# Shaping a minibinder for Helicobacter LptA

This site on LptA, a periplasmic lipopolysaccharide transport protein from Helicobacter, poses a mixed chemical problem. Its strands present backbone groups that need hydrogen-bond partners alongside greasy side chains that need cover from water, while nearby loops carry both positive and negative charges.

Target sequence: MKKLSILIPILAHILMGAEKLEVNAKTFQSDDKTNLIELNTDVFIKKANDKLWAQKVIIKTDKKRKPLEYTATGDVKFYVETQDGRKINGSAQKVVYDTIADEYRLYDNAKIQEKDSPNTITGEFMTLNNKNGQAYSQGAKDKPTTLIFLLDEEEDTKDSQSTSNKKQKKQ

Starting binder, 81 residues: MATVKKLKKGVYEATVDGKKYTVELEVVKDKKKGRIVIISIYENDEVIGKALHNLGDKKLKEKDVPKIVANHVAAVVVLNQ

The predicted pose of the binder on its target:
């Protein structure tokens, strides 16, 4: 399957091949003294079917280059397929992925919607557990809502996100 | 930590934590963005990631390549974990 030919436009191969990882940003910076990797401006990351858009991404690692935390800021949007098979769209002004907890934390105008479901969960702070796809949100007055049941109970195919064929800004 | 050596024109080897990666660079021109370096990173002859580095109106200088390769390999390796 390998053996990509340089004679063929690489952009066409990226779109046609089985892509493992695509990373676009205006600048990339890695600093071993701080254990930070910084991607700045118009960041797009695609890994398998998972996608992230943001203005800035900072990756904190330990001394052995194992990722500890990903922080995305600036009109963050993402699509992820959780380990239990849920397909989830999300957005927020800031998203933190904690690799140890295997959990996404969404801050500021956070929204989560399971693909093929009309239900959208929103809040000032939300979490999404990647292992089981469970999500819940906390409102502005530190009164959590019990939205976990909504993600587990609601099944609807209205917003299928089906084939945002030209994956770009989608509704 | 990342060390980079040139294997041949447009092809480099990066070593990160004892693991070796082959890195191919291709410079293309885009009408709107200028020069773009397409960076393809391979482990055991299998592509593990691709990244774009925007040069704009600048040319890619060989003296800058090791840092560019190191930065992009570091990001791709971590993102694959």
């Amino acid at each position: 399957m390998k053996k990509l030919s340089i004679l063929i436009p690489i952009l066409a191969h990226i779109l046609m091949g089985a892509e493992k990882l695509e990373v676009n940003a205006k600048t990339f910076q890695s600093d071993d003294k701080t254990n930070l990797i910084e991607l700045n401006t118009d960041v797009f990351i695609k890994k398998a079917n998972d996608k992230l858009w943001a203005q800035k991404v900072i990756i904190k690692t330990d001394k052995k280059r194992k990722p500890l935390e990903y922080t995305a800021t600036g009109d963050v949007k993402f699509y992820v397929e959780t380990q239990d098979g849920r397909k989830i769209n999300g957005s927020a002004q800031k998203v933190v992925y904690d690799t140890i907890a295997d959990e996404y934390r969404l801050y500021d105008n956070a929204k989560i919607q399971e693909k093929d479901s009309p239900n959208t969960i929103t809040g000032e702070f939300m979490t999404l557990n990647n292992k089981n796809g469970q999500a819940y949100s906390q409102g502005a007055k530190d009164k959590p809502t019990t939205l976990i049941f909504l993600l587990d109970e609601e099944e609807d195919t209205k917003d299928s996100q089906s084939t945002s064929n030209k994956k770009q800004k989608k509704q | 930590m990342a060390t980079v050596k040139k294997l041949k024109k447009g092809v480099y080897e990066a070593t990160v934590d004892g693991k070796k990666y082959t890195v191919e660079l291709e410079v293309v021109k885009d009408k709107k963005k200028g020069r773009i370096v397409i960076i393809s990173i391979y482990e055991n002859d299998e592509v593990i990631g691709k990244a774009l580095h925007n040069l704009g109106d600048k040319k890619l200088k060989e003296k800058d390549v090791p840092k560019i390769v190191a930065n992009h390999v570091a990001a791709v390796v971590v993102l694959n974990q």

All structures and outcomes here are computed rather than measured, so read every effect on binding as a prediction.

## 1. A51S

Q: What does A51S, on the binder's fifth strand, do to the starting design?

A: The mutant scores far above it and becomes the current lead. A51 only grazes target V23 and F28, whereas serine rests against both, although binder M1 loses contact with target D32. The slightly larger side chain may fit more snugly.

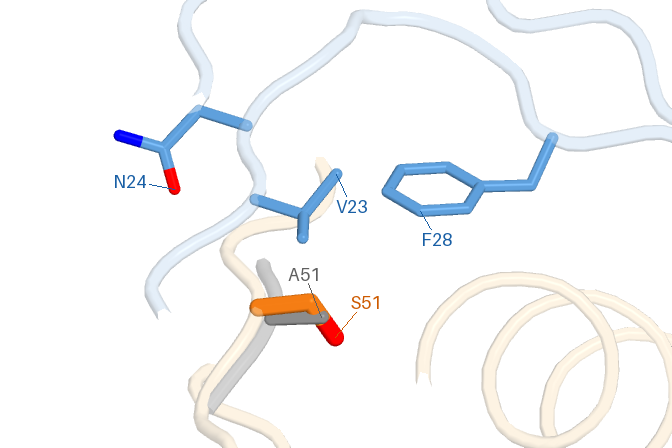
A51S near target V23, N24 and F28, with the old side chain gray, the new one orange and target residues blue. In every panel, a dashed line is a polar contact in that particular model; the text follows the consensus of the predictions, so the two can differ.

## 2. H53M and V78F

Q: How do H53M in the fifth strand and V78F in the helix fare together?

A: The calculation strongly disfavors them and yields no reliable bound arrangement. H53 has no consistent target contact, but V78 nestles against target I37, T61 and P67. Phenylalanine may be too bulky there, though neither substitution is tested alone.

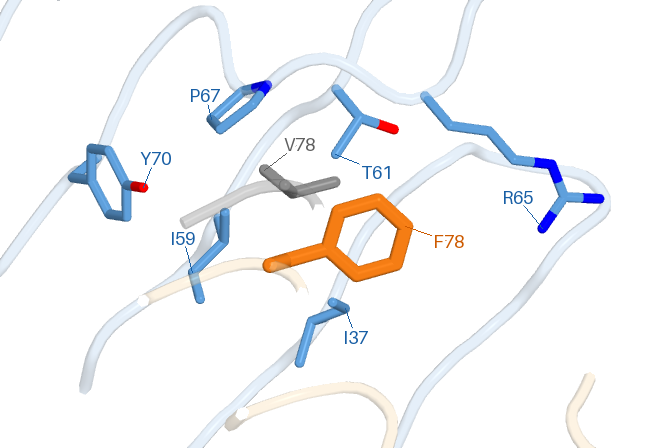
V78F with target I37, I59, T61, P67 and Y70.

## 3. L52A

Q: What happens when L52A shortens a fifth-strand side chain?

A: It is predicted to be neutral, and the current lead stays. Leucine lies against target N24, while alanine only brushes V23, N24, A25 and F28. The leucine's packing apparently adds little.

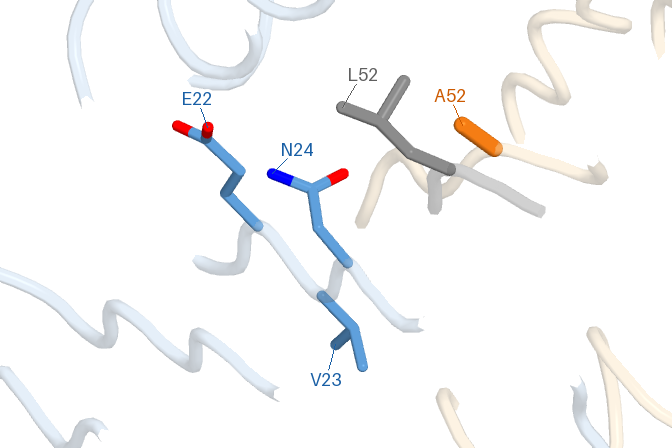
L52A beside target E22, V23 and N24.

## 4. L79F

Q: How does the helix take an aromatic ring through L79F?

A: This mutant comes out behind in the prediction. Phenylalanine keeps leucine's contacts with target L21, V23, I45, I59 and Y70 and its backbone hydrogen bond to K47, and also reaches L39. The rigid ring may fit this hydrophobic pocket less comfortably despite touching more of it.

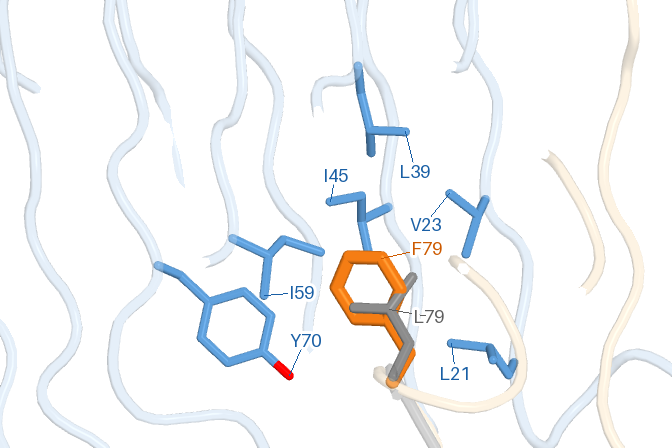
L79F among target L21, V23, L39, I45, I59 and Y70.

## 5. A2I

Q: What follows from A2I in the first strand?

A: The substitution is predicted to be beneficial and joins A51S in the current lead. Alanine scarcely reaches target D32 and R65, whereas isoleucine leans on R65, plausibly covering the hydrocarbon part of its side chain. Binder N71 also gains a hydrogen bond to target S30.

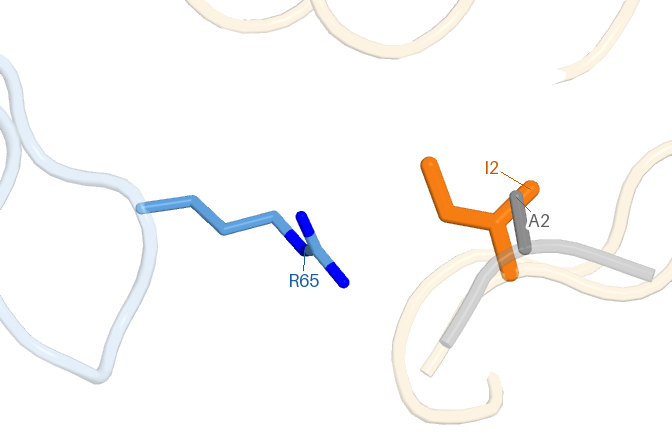
A2I next to target R65.

## 6. S51Y and L79M

Q: What comes of pairing S51Y in the fifth strand with L79M in the helix?

A: The pair scores far below the current lead. Tyrosine still meets target V23 and F28, methionine keeps leucine's partners, and binder V78 gains target I59. These contacts do not explain the drop, and either substitution could be responsible.

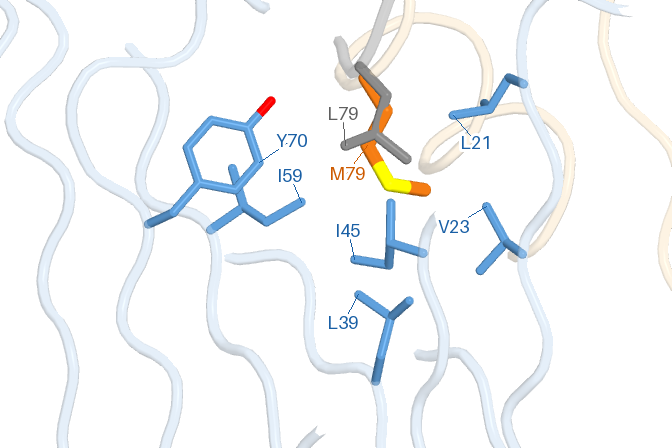
L79M among target L21, V23, L39, I45, I59 and Y70.

## 7. K67A and N71W

Q: Where do the helix substitutions K67A and N71W leave the design?

A: It comes out far behind in the prediction, with no dependable placement on the target. K67 has no regular partner, but N71 touches target F28 and Q29 and hydrogen-bonds to the backbone of F28 and S30. Tryptophan probably cannot reproduce this compact polar network, although K67A may contribute.

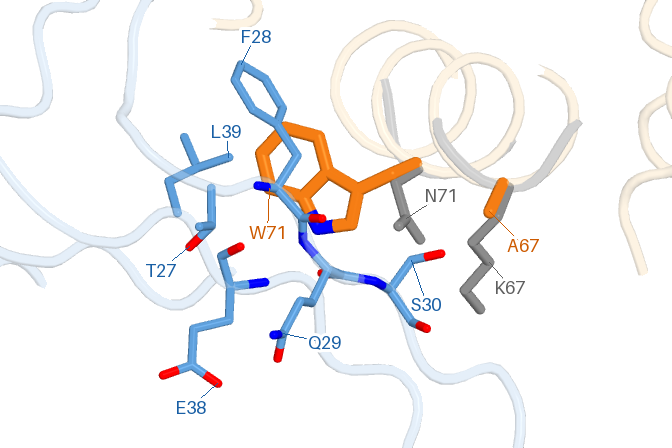
N71W and K67A overlaid on the earlier design's pose, near target F28, Q29 and S30.

## 8. D17W

Q: What is the effect of D17W in a binder loop?

A: It is disfavored by the calculation. Tryptophan still touches target R65 and adds packing and a hydrogen bond with D32, but aspartate's salt bridge to R65 disappears. Binder I2 and V16 also lose R65, and N71 loses a hydrogen bond to target S30. The charge pair may hold the arginine where other binder residues can reach it.

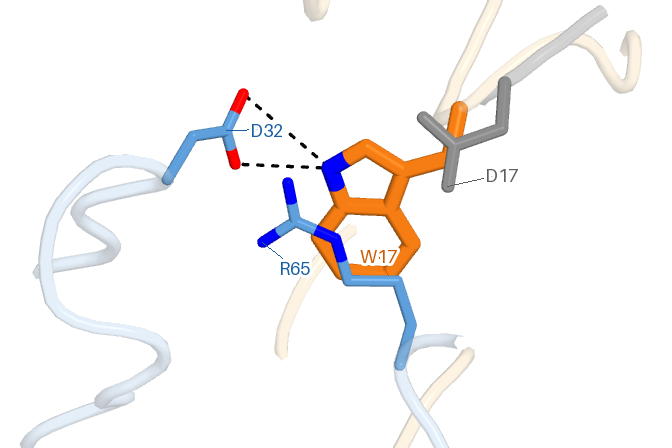
D17W with target D32 and R65.

## 9. V78R

Q: How does V78R, which adds a charge to the helix, compare?

A: It scores far below the current lead. Arginine keeps target I37 and T61 and adds I59 and a backbone hydrogen bond to Y70, but gives up R65 and P67. Among other shifts, binder I2 and V16 lose target R65. A long, charged side chain seems poorly suited to this largely nonpolar patch.

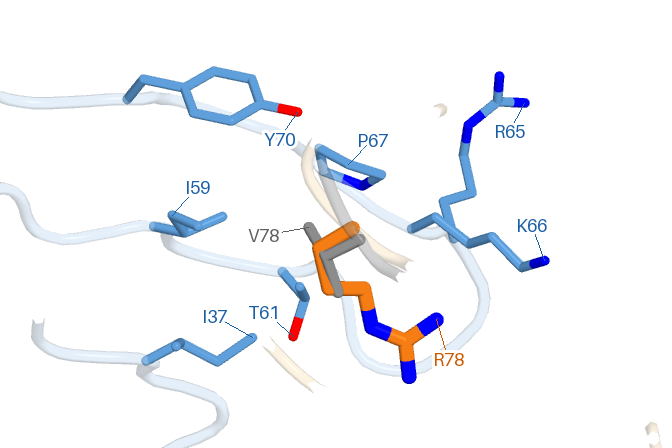
V78R with target I37, I59, T61, R65, P67 and Y70.

## 10. K50R

Q: What does K50R, exchanging basic residues in the fifth strand, do?

A: The prediction is essentially level, so the current lead keeps lysine. Both residues pair backbone to backbone with target L21 and V23. Arginine trades contact with target L15 for packing and a hydrogen bond at I14 and a salt bridge to E19, with no evident net gain.

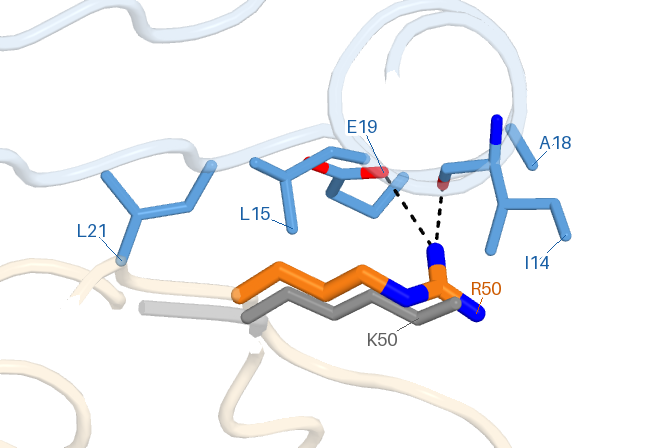
K50R near target I14, L15, E19 and L21.

## 11. K50I

Q: And a branched, nonpolar residue at the same position, K50I?

A: The calculation strongly disfavors it and cannot place the binder with confidence. Lysine's contact with target L15 and its strand pairing thus have no clear counterpart. Since arginine is tolerated, length or positive charge may matter here.

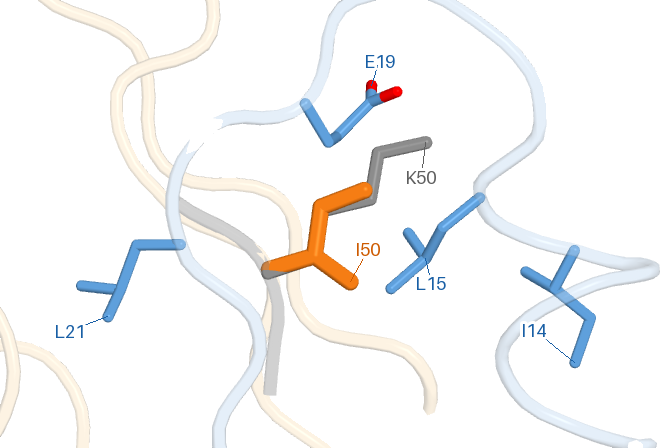
K50I overlaid on the earlier design's pose, near target I14, L15, E19 and L21.

## 12. K50E and L79F

Q: What if the charge reversal K50E accompanies L79F?

A: The mutant falls far behind in the prediction, and its docking is too uncertain to assign contacts. L79F alone is less damaging in an earlier lead, which suggests that K50E adds to the harm, perhaps by repelling target E19.

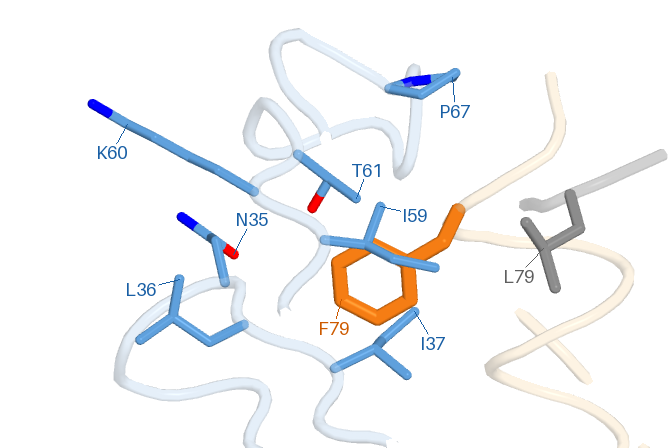
L79F overlaid on the earlier design's pose, with target I37, I59, T61 and P67.

## 13. I38V and K50A

Q: How does trimming side chains, with I38V in the fourth strand and K50A in the fifth, turn out?

A: It is predicted to be deleterious. V38 still touches target I14, and A50 retains L15 and the strand pairing. Elsewhere, gains include a salt bridge from binder E46 to target K20, while binder Q81 loses its backbone hydrogen bond to target K47. Losing the lysine is a plausible cause, but it is not isolated.

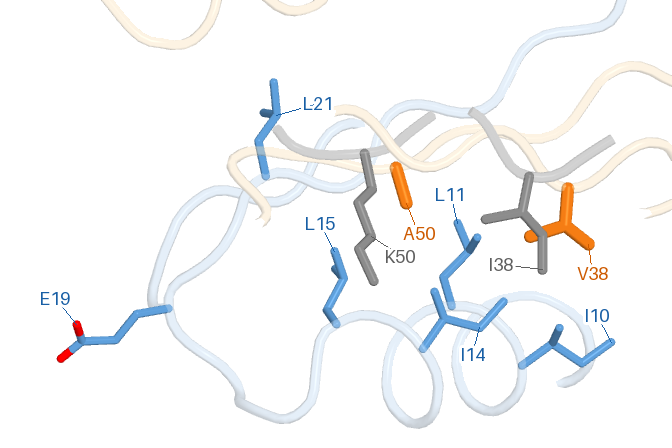
K50A and I38V near target I14, L15, E19 and L21.

## 14. I48M

Q: What does the more flexible side chain of I48M do in the fifth strand?

A: The mutant scores about the same and is not carried forward. Both residues merely skim target L21, which suggests a peripheral position, although binder N80 now contacts L21.

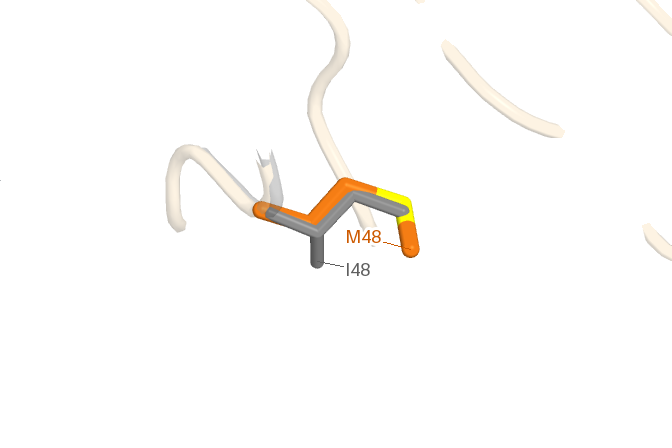
I48M, with no target residue close enough to be drawn.

## 15. I38E and N54E

Q: What results from adding glutamates through I38E in the fourth strand and N54E in the fifth?

A: The pair is favored by the calculation and enters the current lead. Position 38 lets go of target I14, and position 54 swaps a hydrogen bond to the backbone of target A25 for packing against K26. Binder N80 gains target L21, while binder L52, N71 and Q81 lose hydrogen bonds. Negative charge near K26 may help, but neither substitution can take the credit alone.

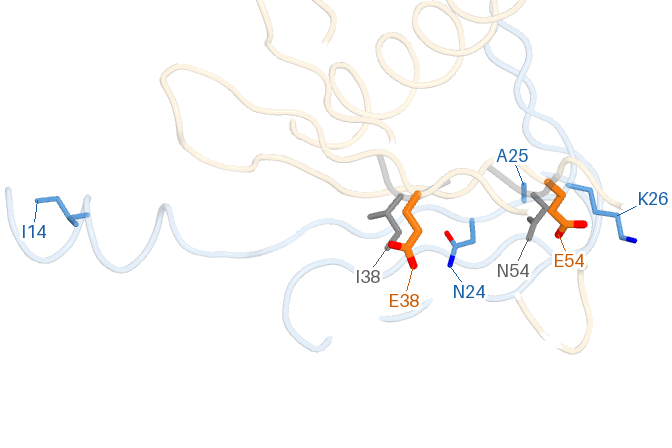
N54E and I38E with target I14, N24, A25 and K26.

## What the predictions favor

The best design overall carries A2I, I38E, A51S and N54E. It scores far above the start, with a confidently modeled interface.

Final sequence: MITVKKLKKGVYEATVDGKKYTVELEVVKDKKKGRIVEISIYENDEVIGKSLHELGDKKLKEKDVPKIVANHVAAVVVLNQ

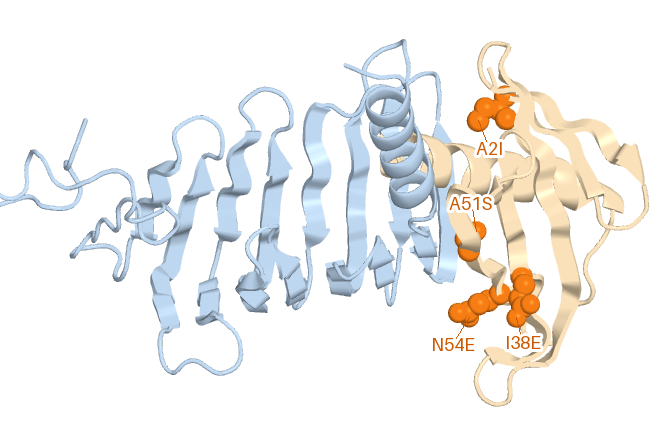
The final complex, with the target pale blue, the binder pale orange and side chains that differ from the start as orange spheres.

The predictions favor a binder that engages LptA with both a strand and a helix. On the strand, position 50 pairs with the backbone of target L21 and V23 and does best with lysine or arginine, while a small serine at 51 fits against target V23 and F28. On the helix, polar N71 bonds to the target backbone, and aliphatic V78 and L79 cover the hydrophobic surface. Around target R65, the preferred partners are isoleucine at 2 and an acidic aspartate at 17. Glutamates at 38 and 54 are favored as a pair.

The calculations argue against isoleucine at 50, arginine at 78, phenylalanine at 79 and tryptophan at 17. Aromatic residues at 51, 71 and 78, and alanine or glutamate at 50, are also suspect, though only from paired substitutions. Extra contacts alone do not ensure better predicted binding, and matching shape and charge appears to count for more.